The target is a MerR family transcriptional regulator from Enterococcus.

Target sequence: MRRRFDEYKKAAEMFDLSVDTLSYYERVGVIPPVHRHESGYRDYTTNDLNWIYLAKNLRNAGLSIESLIDFAQLAQLRETQNDAI

Starting nanobody, numbered sequentially along the chain: QVQLVESGGGSVQAGGSLRLSCAASGRTFGILVMAWFRQAPGKERENVAVIFWSGGKTYYAESVKGRFTISRDNAKNTVYLQMNSLKPEDTAVYYCAAWRYDSSPPYGGVLELYWGQGTQVTVSS

Predicted complex (target, then binder):
């Protein structure tokens, strides 16, 4: 992807989600933190897209935001990272 | 890598039943969620049913609730979709999907998404 600014909007459009919803999901922990380039722009990977797709489908199936946060946190607790992004 | 192989598709008359199977093989340890999706001609692929591997909780699209049942057989690494009271609008290619979490990377696990090849279900009036 050549346009750094457009990656965020492109991810939102791909899943028919608003940019605000994607930002919210990352902020509250529905999806893990997205890696950023040295320039500070988000670098969406296949891993990030797979998390977003899972979250979208589980929300559509009726899972609460709180349940998705818990699910994502349990998966991430197998990592040795101590800092939140 | 995970391979998903679907079977059980076919043609039935409205009101009939079909049972789809999705056999998972390969590195199936780490599968968190499996699901059935479907895609009708001219429509977007949509989720039909979801099953969590841990605890076995299930979720359904409103359009199939009460008619479809997702289940699993852990010994066979297989997920099923029992489709009862089939309607012409259930006609679609049905896909099995699996989200697998690979925790082996030292700095963070990765969530993988795998798809089956799809199996056609046709429901005639």
């Amino acid at each position: 992807m050549r346009r750094r600014f457009d990656e965020y909007k492109k991810a939102a459009e791909m899943f028919d989600l608003s940019v605000d919803t994607l930002s919210y999901y990352e902020r509250v922990g529905v999806i893990p933190p997205v890696h950023r380039h040295e320039s500070g722009y988000r670098d969406y990977t296949t891993n990030d897209l797979n998390w977003i797709y899972l979250a979208k489908n589980l929300r559509n199936a009726g899972l609460s935001i709180e349940s998705l946060i818990d699910f994502a946190q349990l998966a991430q607790l197998r990592e040795t990272q101590n800092d939140a992004i | 890598q995970v391979q998903l192989v679907e079977s059980g598709g076919g043609s039935v008359q409205a009101g009939g039943s079909l049972r789809l199977s999705c056999a998972a093989s390969g590195r199936t340890f780490g599968i968190l969620v499996m699901a059935w999706f479907r895609q009708a001609p001219g429509k977007e692929r949509e989720n039909v049913a979801v099953i969590f591997w841990s605890g076995g909780k299930t979720y359904y699209a409103e359009s199939v609730k009460g008619r479809f049942t997702i289940s699993r057989d852990n010994a066979k690494n297989t997920v099923y979709l029992q489709m009862n009271s089939l309607k012409p609008e259930d006609t679609a290619v049905y896909y099995c999907a699996a989200w697998r979490y690979d925790s082996s990377p030292p700095y963070g696990g990765v969530l993988e998404l795998y798809w089956g090849q799809g199996t056609q279900v046709t429901v005639s009036s």

All structures and binding effects here are computed, and would need experiments to confirm them.

Q: What happens when the binder's tyrosine 59 goes to histidine and proline 105 to glutamate? Tyr59, in CDR2, rests against the target's Ala61 and Leu63, while Pro105 in CDR3 has no steady contact.

A: The variant is a poorer predicted binder than the starting design, which remains the reference. It cannot be placed reliably on the target. A more polar ring may suit this nonpolar patch less well, but either mutation could be responsible.

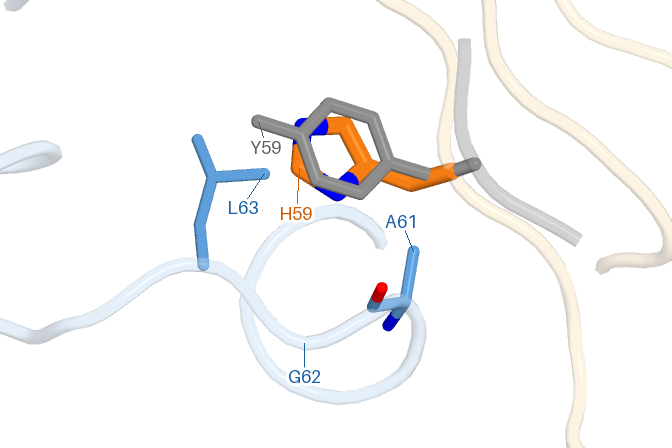
Tyrosine 59 to histidine near Ala61, Gly62 and Leu63, with the old side chain gray, the new one orange and target residues blue. Here and below, any dashes link polar atoms that lie close in one sampled model; a bond that most other predictions lack is treated as absent in the text.

Q: How about leucine 32 to phenylalanine, phenylalanine 52 to glutamine and leucine 113 to tyrosine? Leu32 in CDR1 touches the target's Phe71, Phe52 in CDR2 covers Leu58, Leu63 and Phe71, and Leu113 in CDR3 meets Asn50 and Tyr53.

A: Predicted affinity falls sharply, and the binding position becomes uncertain. A polar glutamine facing a hydrophobic cluster is one plausible cause.

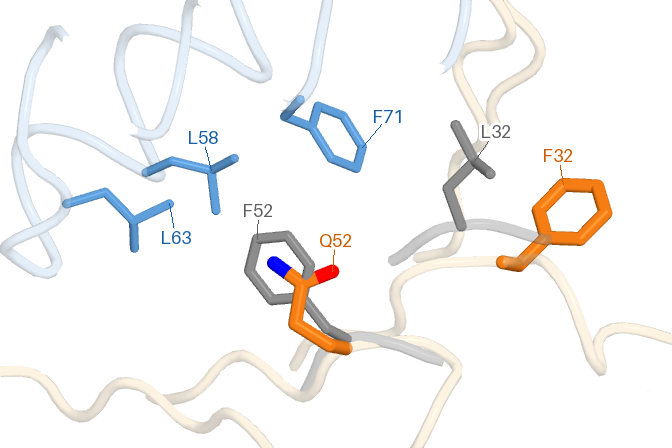
Phenylalanine 52 to glutamine and leucine 32 to phenylalanine, overlaid on the reference pose by target Leu58, Leu63 and Phe71.

Q: What about tyrosine 59 to leucine, tryptophan 99 to arginine and glycine 109 to threonine? Tyr59 contacts the target's Ala61 and Leu63. In CDR3, Trp99 lies against Tyr53 and Leu54 and hydrogen-bonds to the Asn50 backbone, while Gly109's backbone bonds to Glu79.

A: The set is computed to be strongly unfavorable, with no trustworthy arrangement of the complex. Trading a broad ring for a flexible charged chain at 99 may be costly, though this trial cannot isolate it.

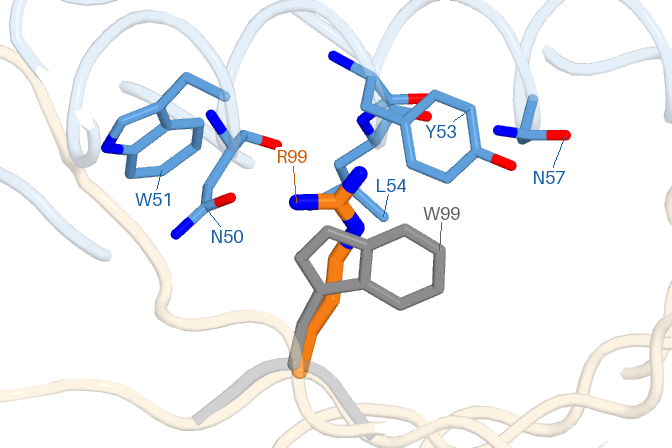
Tryptophan 99 to arginine, overlaid on the reference pose near target Asn50, Tyr53 and Leu54.

Q: What does leucine 111 to glycine do? This CDR3 leucine nestles against the target's Asn50, Trp51 and Leu54, and its backbone hydrogen-bonds to Asn47 and Asn50.

A: The nanobody is predicted to bind far more weakly, and its placement is unresolved. Glycine retains the backbone groups, so the likely cost is lost hydrophobic packing, perhaps with a floppier loop.

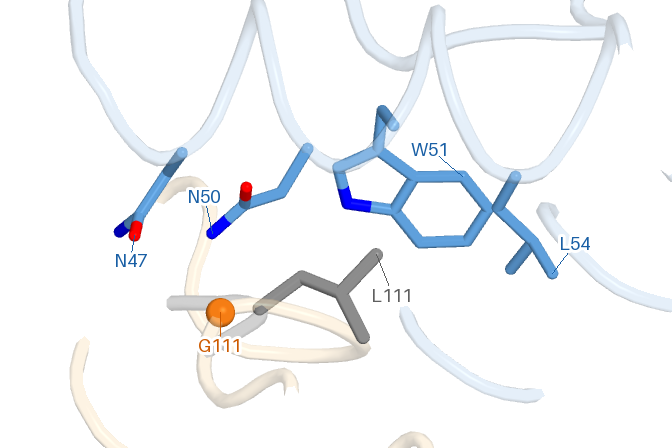
Leucine 111 to glycine beside target Asn47, Asn50, Trp51 and Leu54.

Q: How do leucine 32 to asparagine and tyrosine 101 to leucine fare? Leu32 touches the target's Phe71, and Tyr101 in CDR3 leans on Trp51 and hydrogen-bonds to Glu79.

A: They come out behind in the prediction. Asn32 still reaches Phe71, but Leu101 touches Ala75 in place of the tyrosine's partners. The binder's Gly109 gains backbone bonds to target Asn47 and Trp51, while Trp99 loses its bond to Asn50. The missing aromatic ring may contribute to the drop.

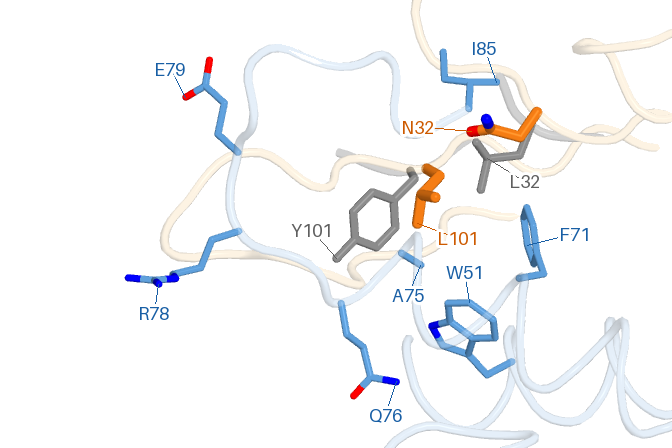
Tyrosine 101 to leucine and leucine 32 to asparagine around target Trp51, Phe71, Ala75 and Glu79.

Q: And glycine 109 to lysine, where the binder's backbone hydrogen-bonds to the target's Glu79?

A: Predicted affinity is essentially unchanged, so the mutation is not kept. Lys109 forms a salt bridge with Glu79 in place of the backbone bond, perhaps an even trade.

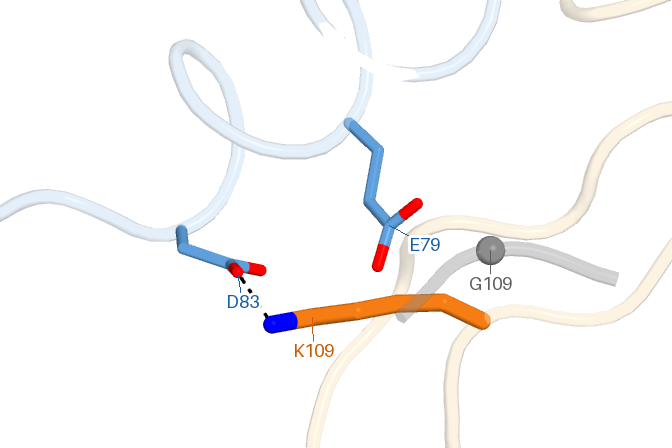
Glycine 109 to lysine near target Glu79 and Asp83.

Q: What comes of glycine 55 to serine and leucine 113 to phenylalanine? Gly55 in CDR2 has no steady contact, and Leu113 sits against the target's Asn50 and Tyr53.

A: This variant is a better predicted binder and becomes the reference. Phe113 keeps both partners, while Ser55 stays clear of the target. The binder's Trp99 also picks up target Asn57, and Tyr101 picks up Gln76. A larger ring may fit Tyr53 better, although serine could help by steadying its loop.

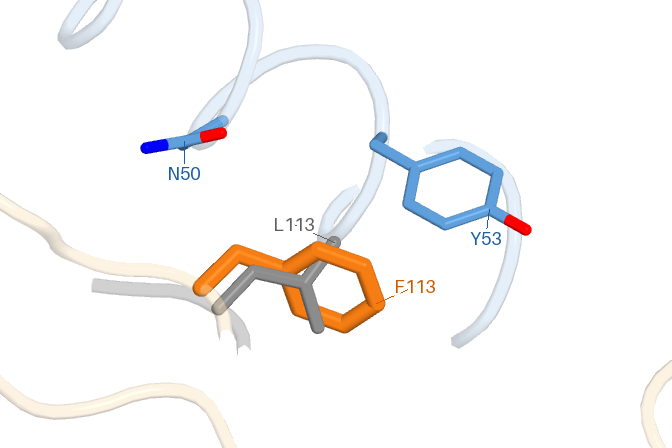
Leucine 113 to phenylalanine against target Asn50 and Tyr53.

Q: What follows from serine 54 to arginine, at a CDR2 position with no steady target contact?

A: Predicted affinity rises, and Arg54 joins the reference. Its long, positive side chain reaches the target's Asp83 and forms a salt bridge, which probably explains the gain.

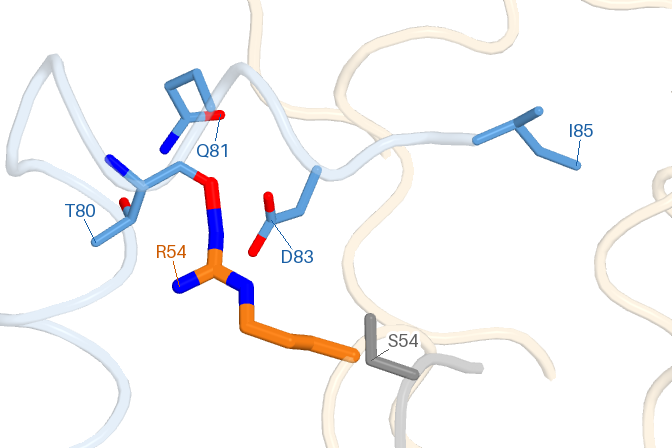
Serine 54 to arginine near target Thr80, Gln81, Asp83 and Ile85.

Q: What about threonine 28 to serine with phenylalanine 52 to alanine? Thr28 in CDR1 lacks a steady partner, while Phe52 covers the target's Leu58, Leu63 and Phe71.

A: The pair lands far behind in the prediction. Neither new residue holds a contact. Alanine is probably too short to reach the hydrophobic cluster.

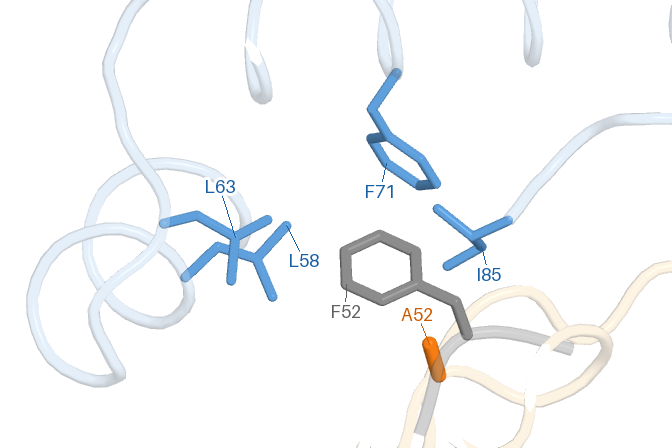
Phenylalanine 52 to alanine facing target Leu58, Leu63 and Phe71.

Q: How does the design respond to arginine 54 to asparagine and leucine 111 to histidine? Arg54 pairs with the target's Asp83, and Leu111 engages Asn47, Asn50, Trp51 and Leu54.

A: It is a much poorer predicted binder, with no dependable placement. Asparagine cannot form the salt bridge, and histidine brings polarity to a greasy spot. Both may hurt.

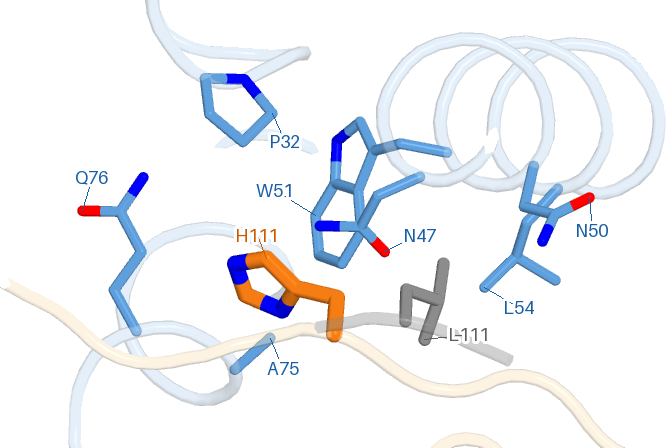
Leucine 111 to histidine among target Asn47, Asn50, Trp51 and Leu54.

Q: What happens with phenylalanine 29 to serine, phenylalanine 52 to leucine and valine 110 to threonine? Phe29 in CDR1 has no steady contact, Phe52 meets the target's Leu58, Leu63 and Phe71, and Val110 in CDR3 touches Asn47.

A: The prediction is about level, and the reference stands. Ser29 stays off the target, Thr110 keeps Asn47, and Leu52 retains only Phe71. A medium-sized hydrophobic side chain appears to suffice at 52.

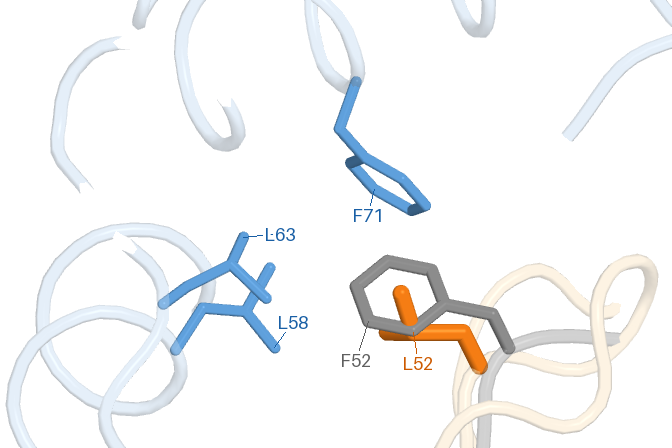
Phenylalanine 52 to leucine beside target Leu58, Leu63 and Phe71.

Q: What about phenylalanine 52 to tyrosine and tyrosine 101 to methionine? Phe52 lies on the target's Leu58, Leu63 and Phe71, and Tyr101 now spans Trp51, Ala75 and Gln76.

A: Together they are computed to be very unfavorable. Tyr52 keeps those partners and adds Ile85, while Met101 loses Gln76. These modest changes hardly explain the drop, though a hydroxyl among nonpolar residues or the missing ring at 101 might.

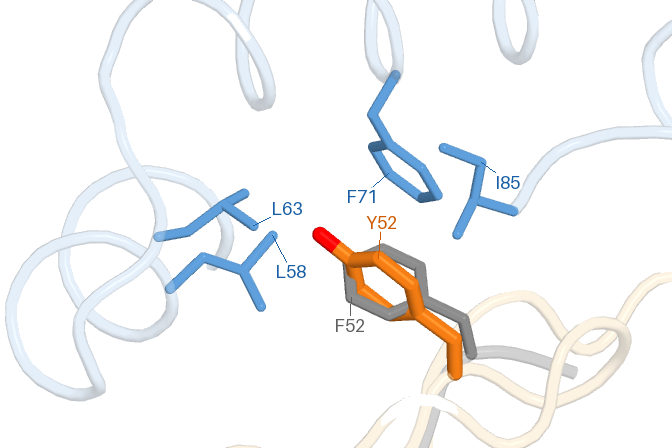
Phenylalanine 52 to tyrosine with target Leu58, Leu63, Phe71 and Ile85.

Q: How do leucine 32 to phenylalanine and tyrosine 101 to leucine do? Leu32 contacts the target's Phe71 and Ala75, and Tyr101 contacts Trp51, Ala75 and Gln76.

A: Predicted affinity falls steeply, and the nanobody shifts on the target. Phe32 meets Leu54 and Phe71, while Leu101 keeps only Ala75. Extra bulk at 32 and less at 101 may upset the fit.

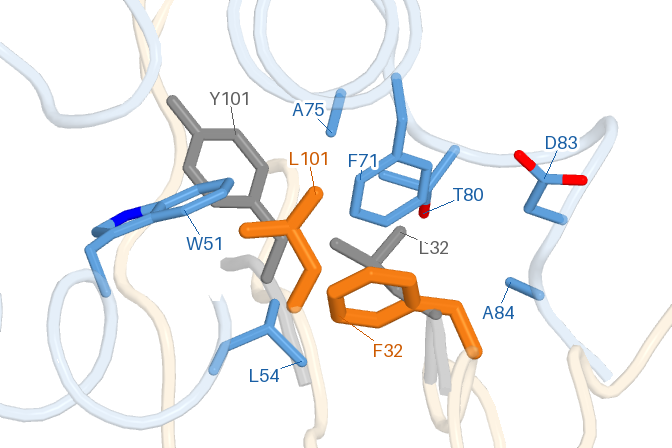
Tyrosine 101 to leucine and leucine 32 to phenylalanine near target Trp51, Leu54, Phe71 and Ala75.

Q: What is the effect of valine 50 to isoleucine, tyrosine 59 to aspartate and valine 110 to leucine? Val50 in CDR2 grazes the target's Leu58 and Ala61, Tyr59 rests on Ala61 and Leu63, and Val110 touches Asn47.

A: The variant is predicted to bind more weakly. Ile50 settles against Asn57 and Leu58, and Leu110 keeps Asn47, but Asp59 loses Leu63. A short, charged side chain is probably a poor match for that nonpolar patch.

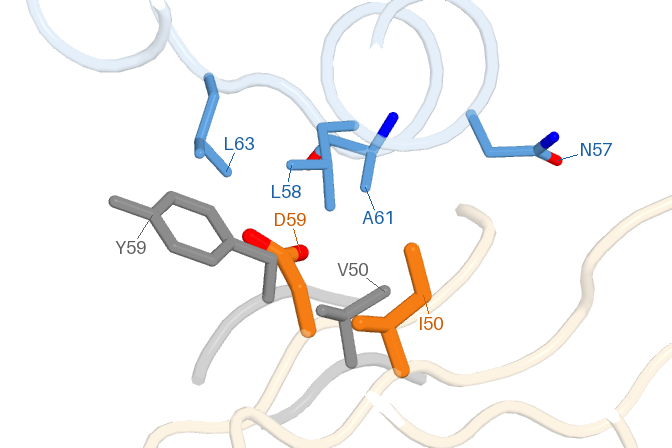
Tyrosine 59 to aspartate and valine 50 to isoleucine by target Asn57, Leu58, Ala61 and Leu63.

Q: What about phenylalanine 52 to leucine, tyrosine 107 to glycine and valine 110 to threonine? Phe52 covers the target's Leu58, Leu63 and Phe71, Tyr107 in CDR3 has no steady contact, and Val110 meets Asn47.

A: This combination comes out ahead in the prediction and becomes the reference. Leu52 holds Phe71, Thr110 just brushes Asn47, and Gly107 stays off the target, so these contacts do not explain the gain. The same mutations at 52 and 110 were neutral alongside Ser29, suggesting that Gly107 helps, that keeping Phe29 matters, or both.

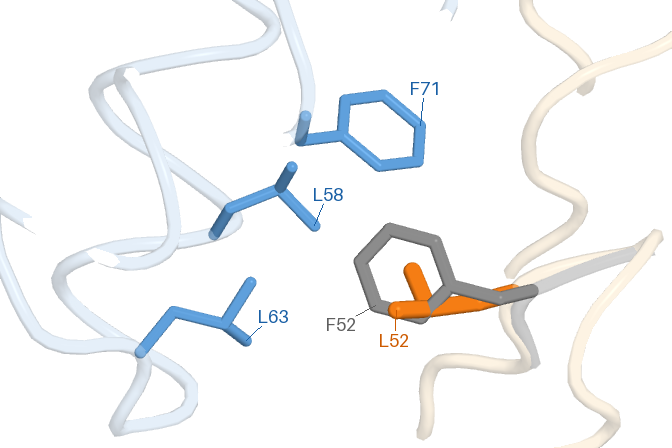
Phenylalanine 52 to leucine facing target Leu58, Leu63 and Phe71.

Q: How do leucine 32 to isoleucine, arginine 54 to lysine and tyrosine 101 to glutamate fare? Leu32 touches the target's Phe71 and Ala75, Arg54 now only skims Thr80 and Asp83, and Tyr101 spans Trp51, Ala75 and Gln76.

A: They give a far poorer predicted binder that sits differently on the target. Ile32 keeps only Phe71. Lys54 lands near the positive Arg78, and Glu101 abandons Trp51 and Gln76 while approaching the negative Glu79. Repulsion between like charges probably contributes.

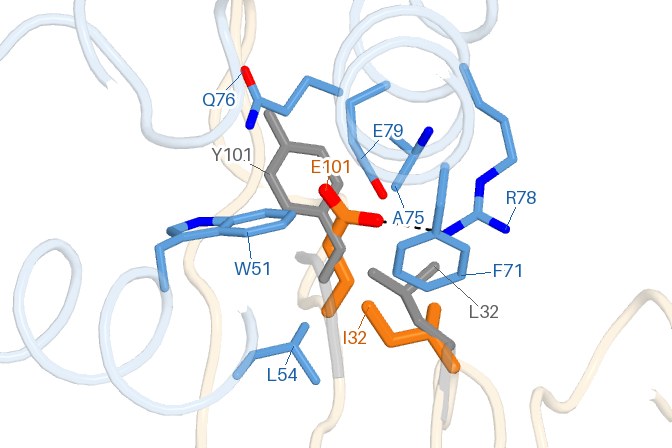
Tyrosine 101 to glutamate and leucine 32 to isoleucine near target Trp51, Phe71, Ala75 and Glu79.

The best design carries Leu52, Arg54, Ser55, Gly107, Thr110 and Phe113. It is predicted to bind far more tightly than the start, with a confidently modelled interface.

Final sequence: QVQLVESGGGSVQAGGSLRLSCAASGRTFGILVMAWFRQAPGKERENVAVILWRSGKTYYAESVKGRFTISRDNAKNTVYLQMNSLKPEDTAVYYCAAWRYDSSPPGGGTLEFYWGQGTQVTVSS

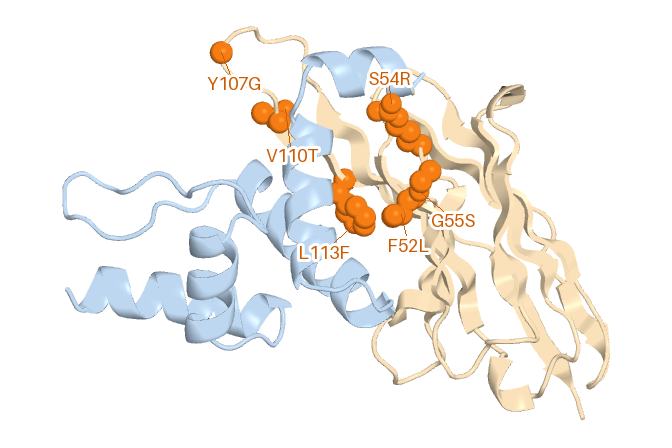
The final complex, with the target pale blue, the binder pale orange and side chains that differ from the start as orange spheres.

The predictions favor a binder that covers this target's helices with hydrophobic and aromatic side chains. Leu111 fits against the target's Trp51 and Leu54, with backbone bonds to Asn47 and Asn50. Trp99, Phe113 and the framework's Phe37 and Trp115 gather around target Tyr53. Tyr101 spans the target's Trp51, Ala75 and Gln76, and Tyr59 covers Ala61 and Leu63. Every variant replacing either tyrosine fell behind, though always with other mutations present.

Target Phe71 is best met by leucine at binder position 32 and leucine or phenylalanine at 52. At the edge, the binder's Phe29 reaches Gln81 and Asn82, and arginine is favored at 54 near Asp83, although its salt bridge does not persist in the final model. The predictions argue against shrinking 52 or 111 to alanine or glycine, putting polar groups into the hydrophobic patches, and placing like charges beside the target's Arg78 or Glu79.